# Nanobody swaps against a DUF4911 protein from Desulfogranum

The binder covers a stretch of β-strand on its target, a DUF4911 domain-containing protein from Desulfogranum, along with parts of a nearby helix and loop. It is a 125-residue nanobody that leans mainly on CDR3. All structures and binding outcomes here are predicted by computer, not measured.

Target sequence: MKKEVFNATTYTIYLRVRKEKIGWLKFIIEGYDGLATLSTLSVSEGLIKIWTTHSSLAQLFALLNAVAGEVTPFPTPTHVAPLG

Starting nanobody: QVQLQESGGGLVQPGGSLRLSCAASGLTFSNATVGWFRQAPGKEREFVAMIILGLDLTDYADSVKGRFTISRDNGKNTVYLQMDSLKPEDTAVYYCAAIDGIVLGRLPARGFESWGQGTQVTVSS

The predicted pose of the binder on its target:
Amino acid sequence: MKKEVFNATTYTIYLRVRKEKIGWLKFIIEGYDGLATLSTLSVSEGLIKIWTTHSSLAQLFALLNAVAGEVTPFPTPTHVAPLG
Amino acid sequence: QVQLQESGGGLVQPGGSLRLSCAASGLTFSNATVGWFRQAPGKEREFVAMIILGLDLTDYADSVKGRFTISRDNGKNTVYLQMDSLKPEDTAVYYCAAIDGIVLGRLPARGFESWGQGTQVTVSS
């Protein structure tokens, strides 16, 4: 038995996280079998992308919401997080 | 390749309304994010609104919440920005931008892959 349930639709998810938490988040995501793949786009800016399937999307968002305080861009007074 | 064309800008009195359109070609709508940004003279470009097309999820800058509405046309590759209750401080060049993916939170401008040419919105008495 090795065939996962796979929806034909896949999603690329872009977000900024604290750069020191990228490895931690990757480790957490890899702990969930078949959940998603994380790639780092820029370590210095904390920019990552996460590839996942339609069937895994709800679980992935639940995980990201659960760890948001650890990994998402902070609601800080700095302006480094906004676009542009 | 993705191409974006804005339209619908113009001159309007305070309290008036405009609807901007962003016609997109080459974009995979099930998996894309489209955003509106604006830049006033002498100011940095700022986020206005975005829509995650595959999920129909939206986000707005605080300065436009309740006044602007982003939407999409199911039958066309077009994203709209309905701007109501316009104020002089809304005067800017408005740009649409796109990335093939879902954006959670906000990305720096360099994270968006495609940009339109811009459309001028002027709110003046």

Numbering runs sequentially along each chain, without an antibody scheme. At the start, binder Ile102 and Leu104 form backbone hydrogen bonds along the target strand, at Thr12 and Tyr14. Each mutant is made from, and compared with, the best design so far, called the reference.

Mutant 1. Three CDR3 swaps come together: threonine in place of Gly101, leucine in place of Phe112 and methionine in place of Glu113. Gly101 grazes target Thr12 and Tyr14, Glu113 grazes Tyr14, and Phe112 has no stable contact. When these swaps enter the reference, predicted binding declines, and they are dropped. No reliable pose emerges. Threonine may crowd the strand, but the three effects cannot be separated.

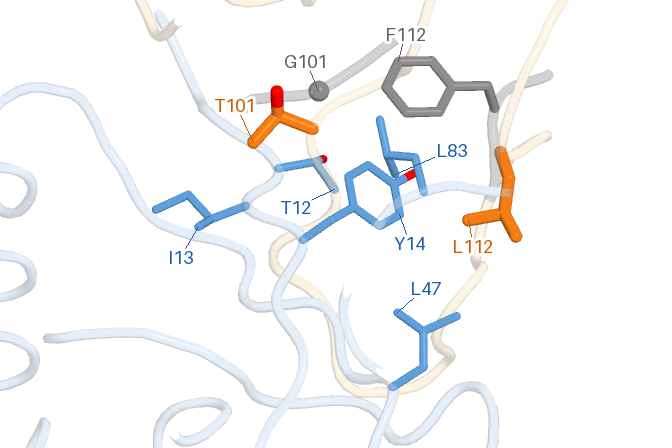
Thr101 and Leu112 overlaid on the earlier pose near target Thr12, Ile13, Tyr14, Leu47 and Leu83, with old side chains gray, new ones orange and target residues blue. Dashes in these pictures mark polar contacts in a single prediction; a bond that most other predictions lack is treated as absent in the text.

Mutant 2. CDR2 takes leucine in place of Gly54, which has no lasting contact with the target. The modelled complex is tighter than the reference's, and this mutant becomes the reference. Leu54 packs against target Tyr11, the pose shifts, and binder Asn31 loses its hydrogen bond to the backbone of target Thr10. Covering the aromatic ring with a nonpolar side chain probably outweighs that loss.

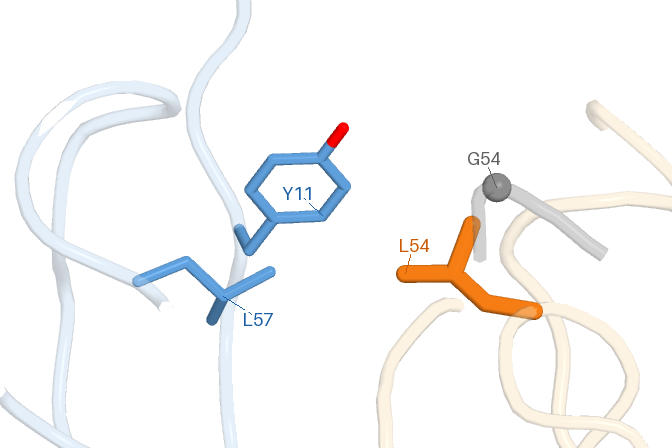
Leucine in place of Gly54, with target Tyr11 and Leu57.

Mutant 3. The swap is glycine in place of CDR3 Leu104, which rests on target Ile13 and pairs with the backbone of Tyr14. Under this swap, predicted binding is far worse, and leucine stays. The mutant has no dependable pose. Glycine can still form backbone hydrogen bonds, so the likely costs are lost hydrophobic packing and a floppier loop.

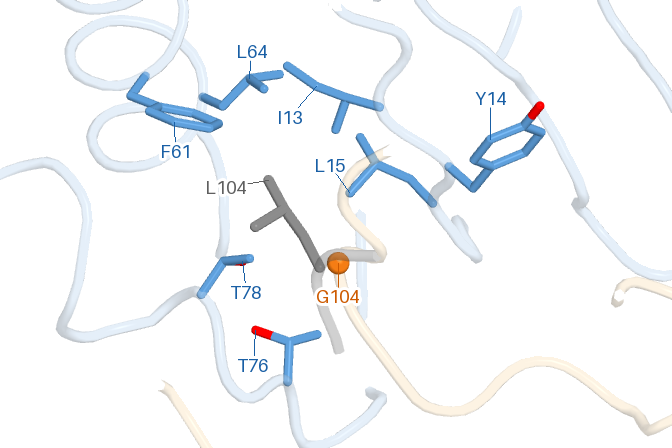
Glycine in place of Leu104, with target Ile13, Tyr14, Leu15, Phe61 and their neighbours.

Mutant 4. CDR3 receives valine in place of Ile99, glutamine in place of Asp100 and proline in place of Ala109. Ile99 lies against target Tyr14, Asp100 brushes Thr12 and Tyr14, and Ala109 has no stable contact. With these in place, the target is predicted to be engaged better, and all three carry forward. Their own contacts are unchanged. Elsewhere, binder Leu107 gains target Leu15 and binder Glu113 settles on Tyr14, while binder Leu55 leaves target Phe61. The loop may sit more favorably, though no single swap can be credited.

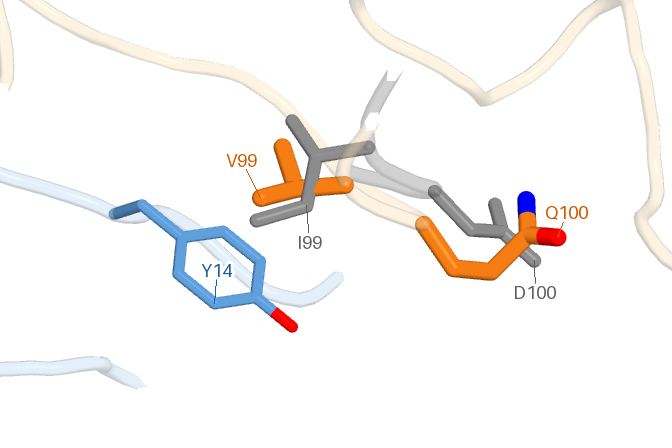
Valine in place of Ile99 and glutamine in place of Asp100, with target Tyr14.

Mutant 5. This mutant has aspartate in place of Gly105, a CDR3 residue with no persistent target contact. On its introduction, computed binding falls sharply, and glycine is retained. Asp105 meets target Phe74, while the Leu107 and Glu113 contacts just gained disappear. A carboxylate is a poor partner for a nonpolar ring, and the loop may also need glycine's backbone freedom here.

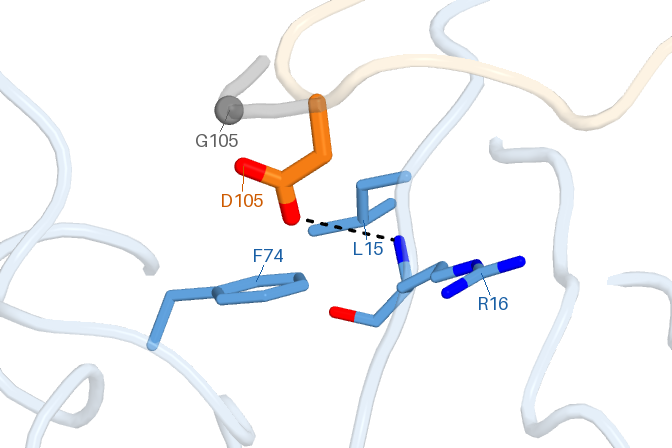
Aspartate in place of Gly105, with target Leu15, Arg16 and Phe74.

Mutant 6. The swap is glutamine in place of Leu104, which now touches target Ile13 and Phe61 while pairing with the Tyr14 backbone. The predicted complex is much weaker than the reference's, so the swap is discarded. No pose can be trusted. Glutamine has roughly leucine's bulk but is polar, so together with the glycine result it suggests that this site needs hydrophobic filling.

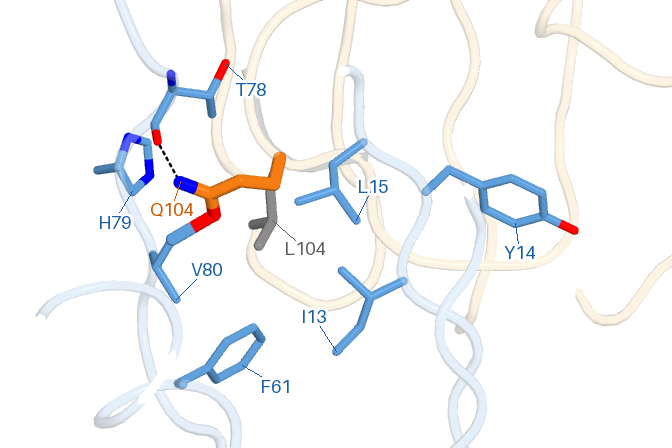
Glutamine in place of Leu104, with target Ile13, Tyr14, Leu15, Phe61 and Thr78 through Val80.

Mutant 7. CDR2 takes valine in place of Leu55, which in the reference leans on target Leu83. Under this swap, modelled binding is much worse, and the reference stands. Val55 holds no regular contact with the target. Being a carbon shorter, it probably cannot reach the surface that leucine does.

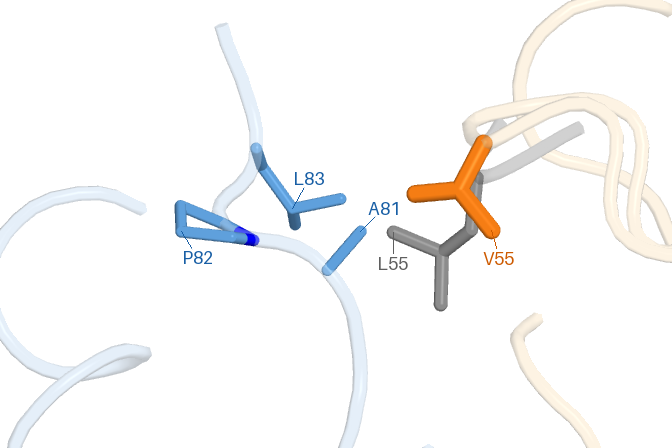
Valine in place of Leu55, with target Ala81, Pro82 and Leu83.

Mutant 8. The swap is phenylalanine in place of CDR3 Leu107, which sits against target Tyr14 and Leu15. With the ring in place, the target is predicted to be engaged less well, and leucine is kept. Phe107 retains both contacts and adds target Arg16 and Leu47, but binder Glu113 comes off Tyr14. The larger, rigid side chain may displace the loop even as it touches more of the target.

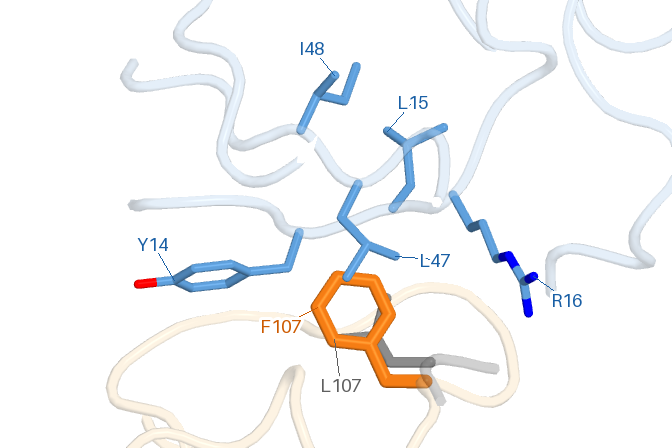
Phenylalanine in place of Leu107, with target Tyr14, Leu15, Arg16, Leu47 and Ile48.

Mutant 9. CDR3 receives phenylalanine in place of Gln100, which only skims target Thr12 and Tyr14. When it is introduced, predicted binding drops steeply, and glutamine stays. Phe100 is just as marginal a contact. Binder Val103 gains Tyr14, Leu107 trades target Leu15 for Leu47, and Glu113 loses its packing and hydrogen bond with Tyr14. These shifts do not readily explain so large a drop.

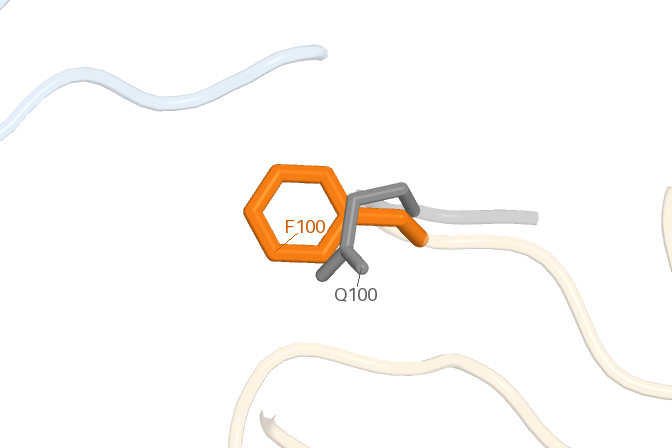
Phenylalanine in place of Gln100, with no target residue near enough to draw.

Mutant 10. The swap is tyrosine in place of CDR3 Gly111, which lies at the fringe of target Tyr14 and Leu47. The complex is computed to be tighter, and this mutant becomes the reference. Tyr111 packs against target Leu41 and Leu47, and binder Leu104 gains target Leu15. Val103, Leu107 and Glu113 rearrange as in mutant 9, so their shifts are unlikely to decide the outcome. The likelier cause is the ring covering two leucines that glycine leaves largely open.

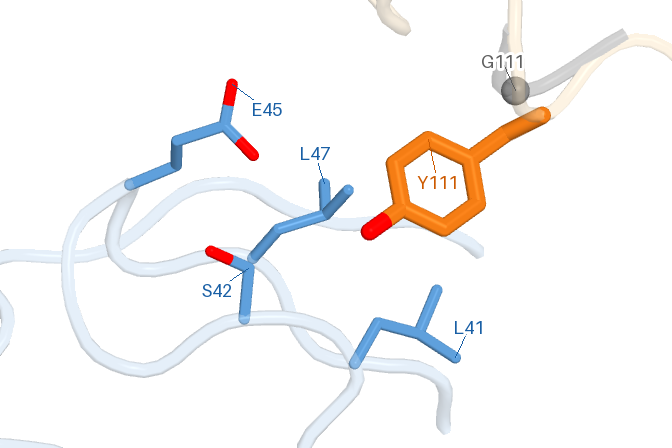
Tyrosine in place of Gly111, with the earlier binder overlaid on the new pose beside target Leu41, Ser42, Glu45 and Leu47.

Mutant 11. Next door comes tyrosine in place of Phe112, which has no stable hold on the target. Under this swap, predicted binding is about the same, and the reference is unchanged. Tyr112 also stays clear of the target, so its added hydroxyl apparently finds no partner there.

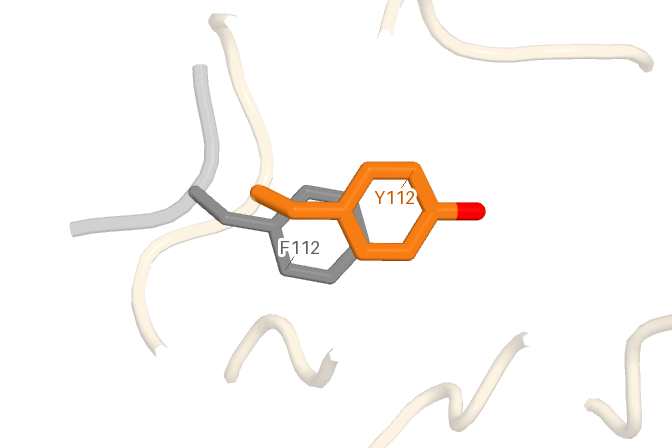
Tyrosine in place of Phe112, with no target residue within drawing range.

Mutant 12. CDR3 takes asparagine in place of Gly101, which lightly touches target Thr12 and Tyr14. With it in place, the target is predicted to be engaged far less well, and glycine remains. Asn101 hydrogen-bonds to Thr12 and presses on both residues, while binder Val99 loses Tyr14. A side chain here may wedge the loop away from the strand, which would also fit the threonine in mutant 1.

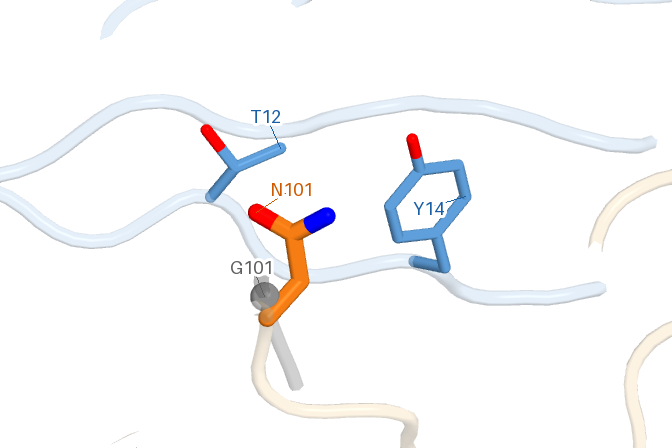
Asparagine in place of Gly101, with target Thr12 and Tyr14.

Mutant 13. The swap is methionine in place of Val34, a CDR1 residue without lasting target contact. When it enters the reference, modelled binding holds roughly steady, and it is not adopted. Met34 makes no contact either. This position usually faces a nanobody's core, which may explain the indifference.

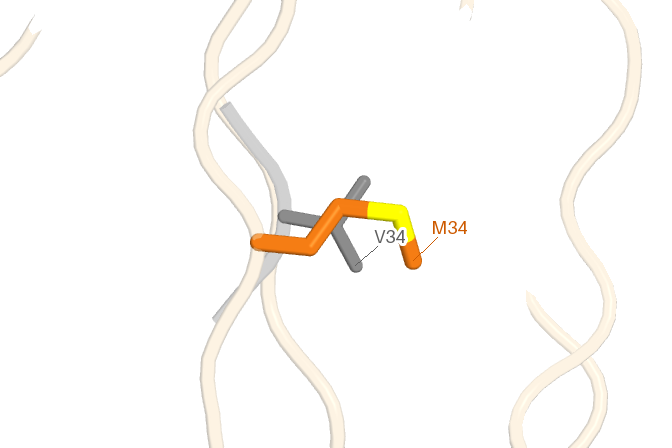
Methionine in place of Val34, with no target residue close by.

Mutant 14. CDR3 receives lysine in place of Arg110, which forms a salt bridge with target Glu45. The predicted complex is about as tight as the reference's, and arginine is kept. Lys110 preserves the bridge, and binder Tyr111 adds a hydrogen bond to Glu45. Either positive side chain appears to serve.

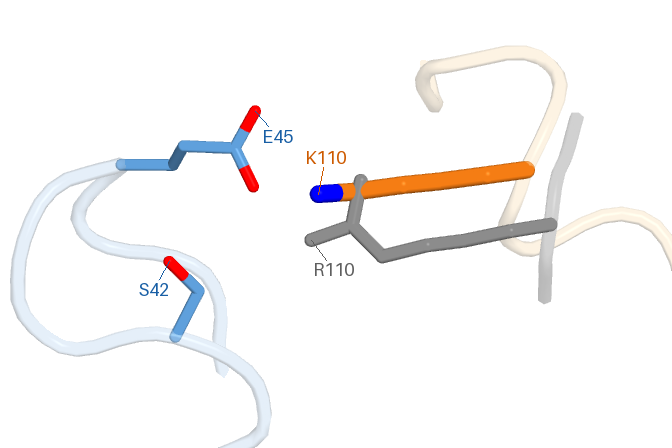
Lysine in place of Arg110, with target Ser42 and Glu45.

Mutant 15. CDR1 takes isoleucine in place of Val34, which sits away from the interface. Under this swap, computed binding is essentially unaffected, and valine stays. Ile34 likewise stays off the target, though binder Asn31 slips from target Tyr11. That contact seems to contribute little.

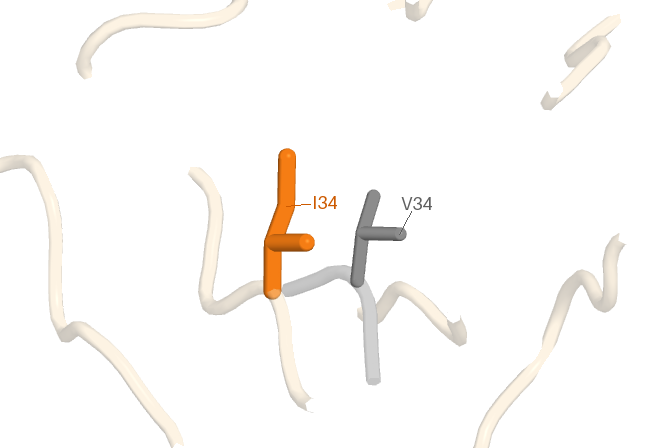
Isoleucine in place of Val34, with no target residue near enough to show.

Mutant 16. This mutant combines threonine in place of Ile52 and glycine in place of Leu53, both in CDR2, with aspartate in place of CDR3 Arg106. The first two residues have no stable target contact, and Arg106 grazes target Arg16. With all three in place, the target is predicted to be engaged about as well, and none carries forward. Thr52 and Gly53 remain out of contact. Asp106 forms a salt bridge with Arg16, while binder Leu104 loses target Leu15. Gain and loss may cancel, but the swaps are not tested separately.

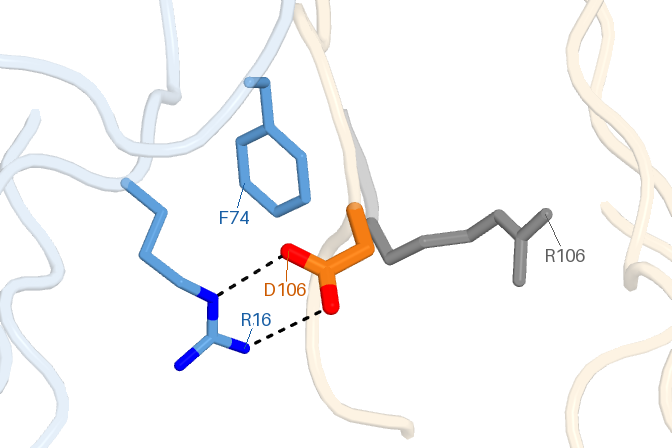
Aspartate in place of Arg106, with target Arg16 and Phe74.

The best design overall is mutant 10, carrying Leu54, Val99, Gln100, Pro109 and Tyr111. It is predicted to bind far better than the start, with moderate confidence in the modelled interface.

Final nanobody: QVQLQESGGGLVQPGGSLRLSCAASGLTFSNATVGWFRQAPGKEREFVAMIILLLDLTDYADSVKGRFTISRDNGKNTVYLQMDSLKPEDTAVYYCAAVQGIVLGRLPPRYFESWGQGTQVTVSS

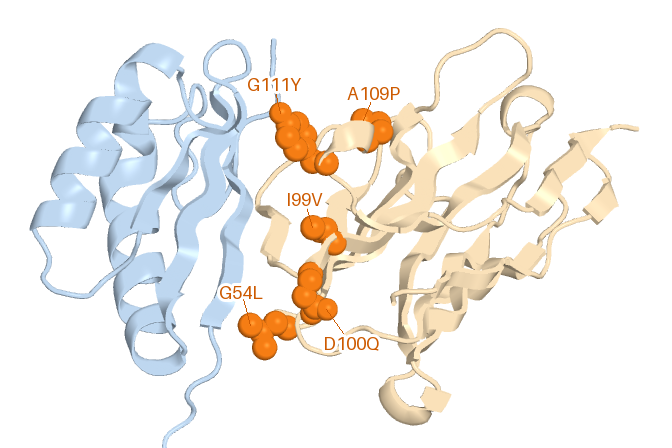
The whole final complex, with the target pale blue, the binder pale orange and side chains that differ from the start as orange spheres.

The predictions favor a CDR3 that pairs its backbone with target Thr12 and Tyr14 through binder Ile102 and Leu104, surrounded by hydrophobic packing. Position 104 appears to need a nonpolar side chain like leucine, which finally rests on target Ile13, Leu15 and Val80. Binder Val99, Val103 and Leu107 gather around target Tyr14, and binder Pro108 lies on target Arg16 and Leu47. At the edges, the predictions favor leucine at binder 54 over target Tyr11 and tyrosine at binder 111 over target Leu41 and Leu47. Arginine or lysine at binder 110 pairs equally well with target Glu45.

On the binder, they favor keeping glycine at 101 and 105, and avoiding glycine or glutamine at 104, valine at 55, and phenylalanine at 100 or 107. Extra contacts alone do not ensure better predicted binding, and seem to help most where they cover nonpolar target surface without crowding the paired strand.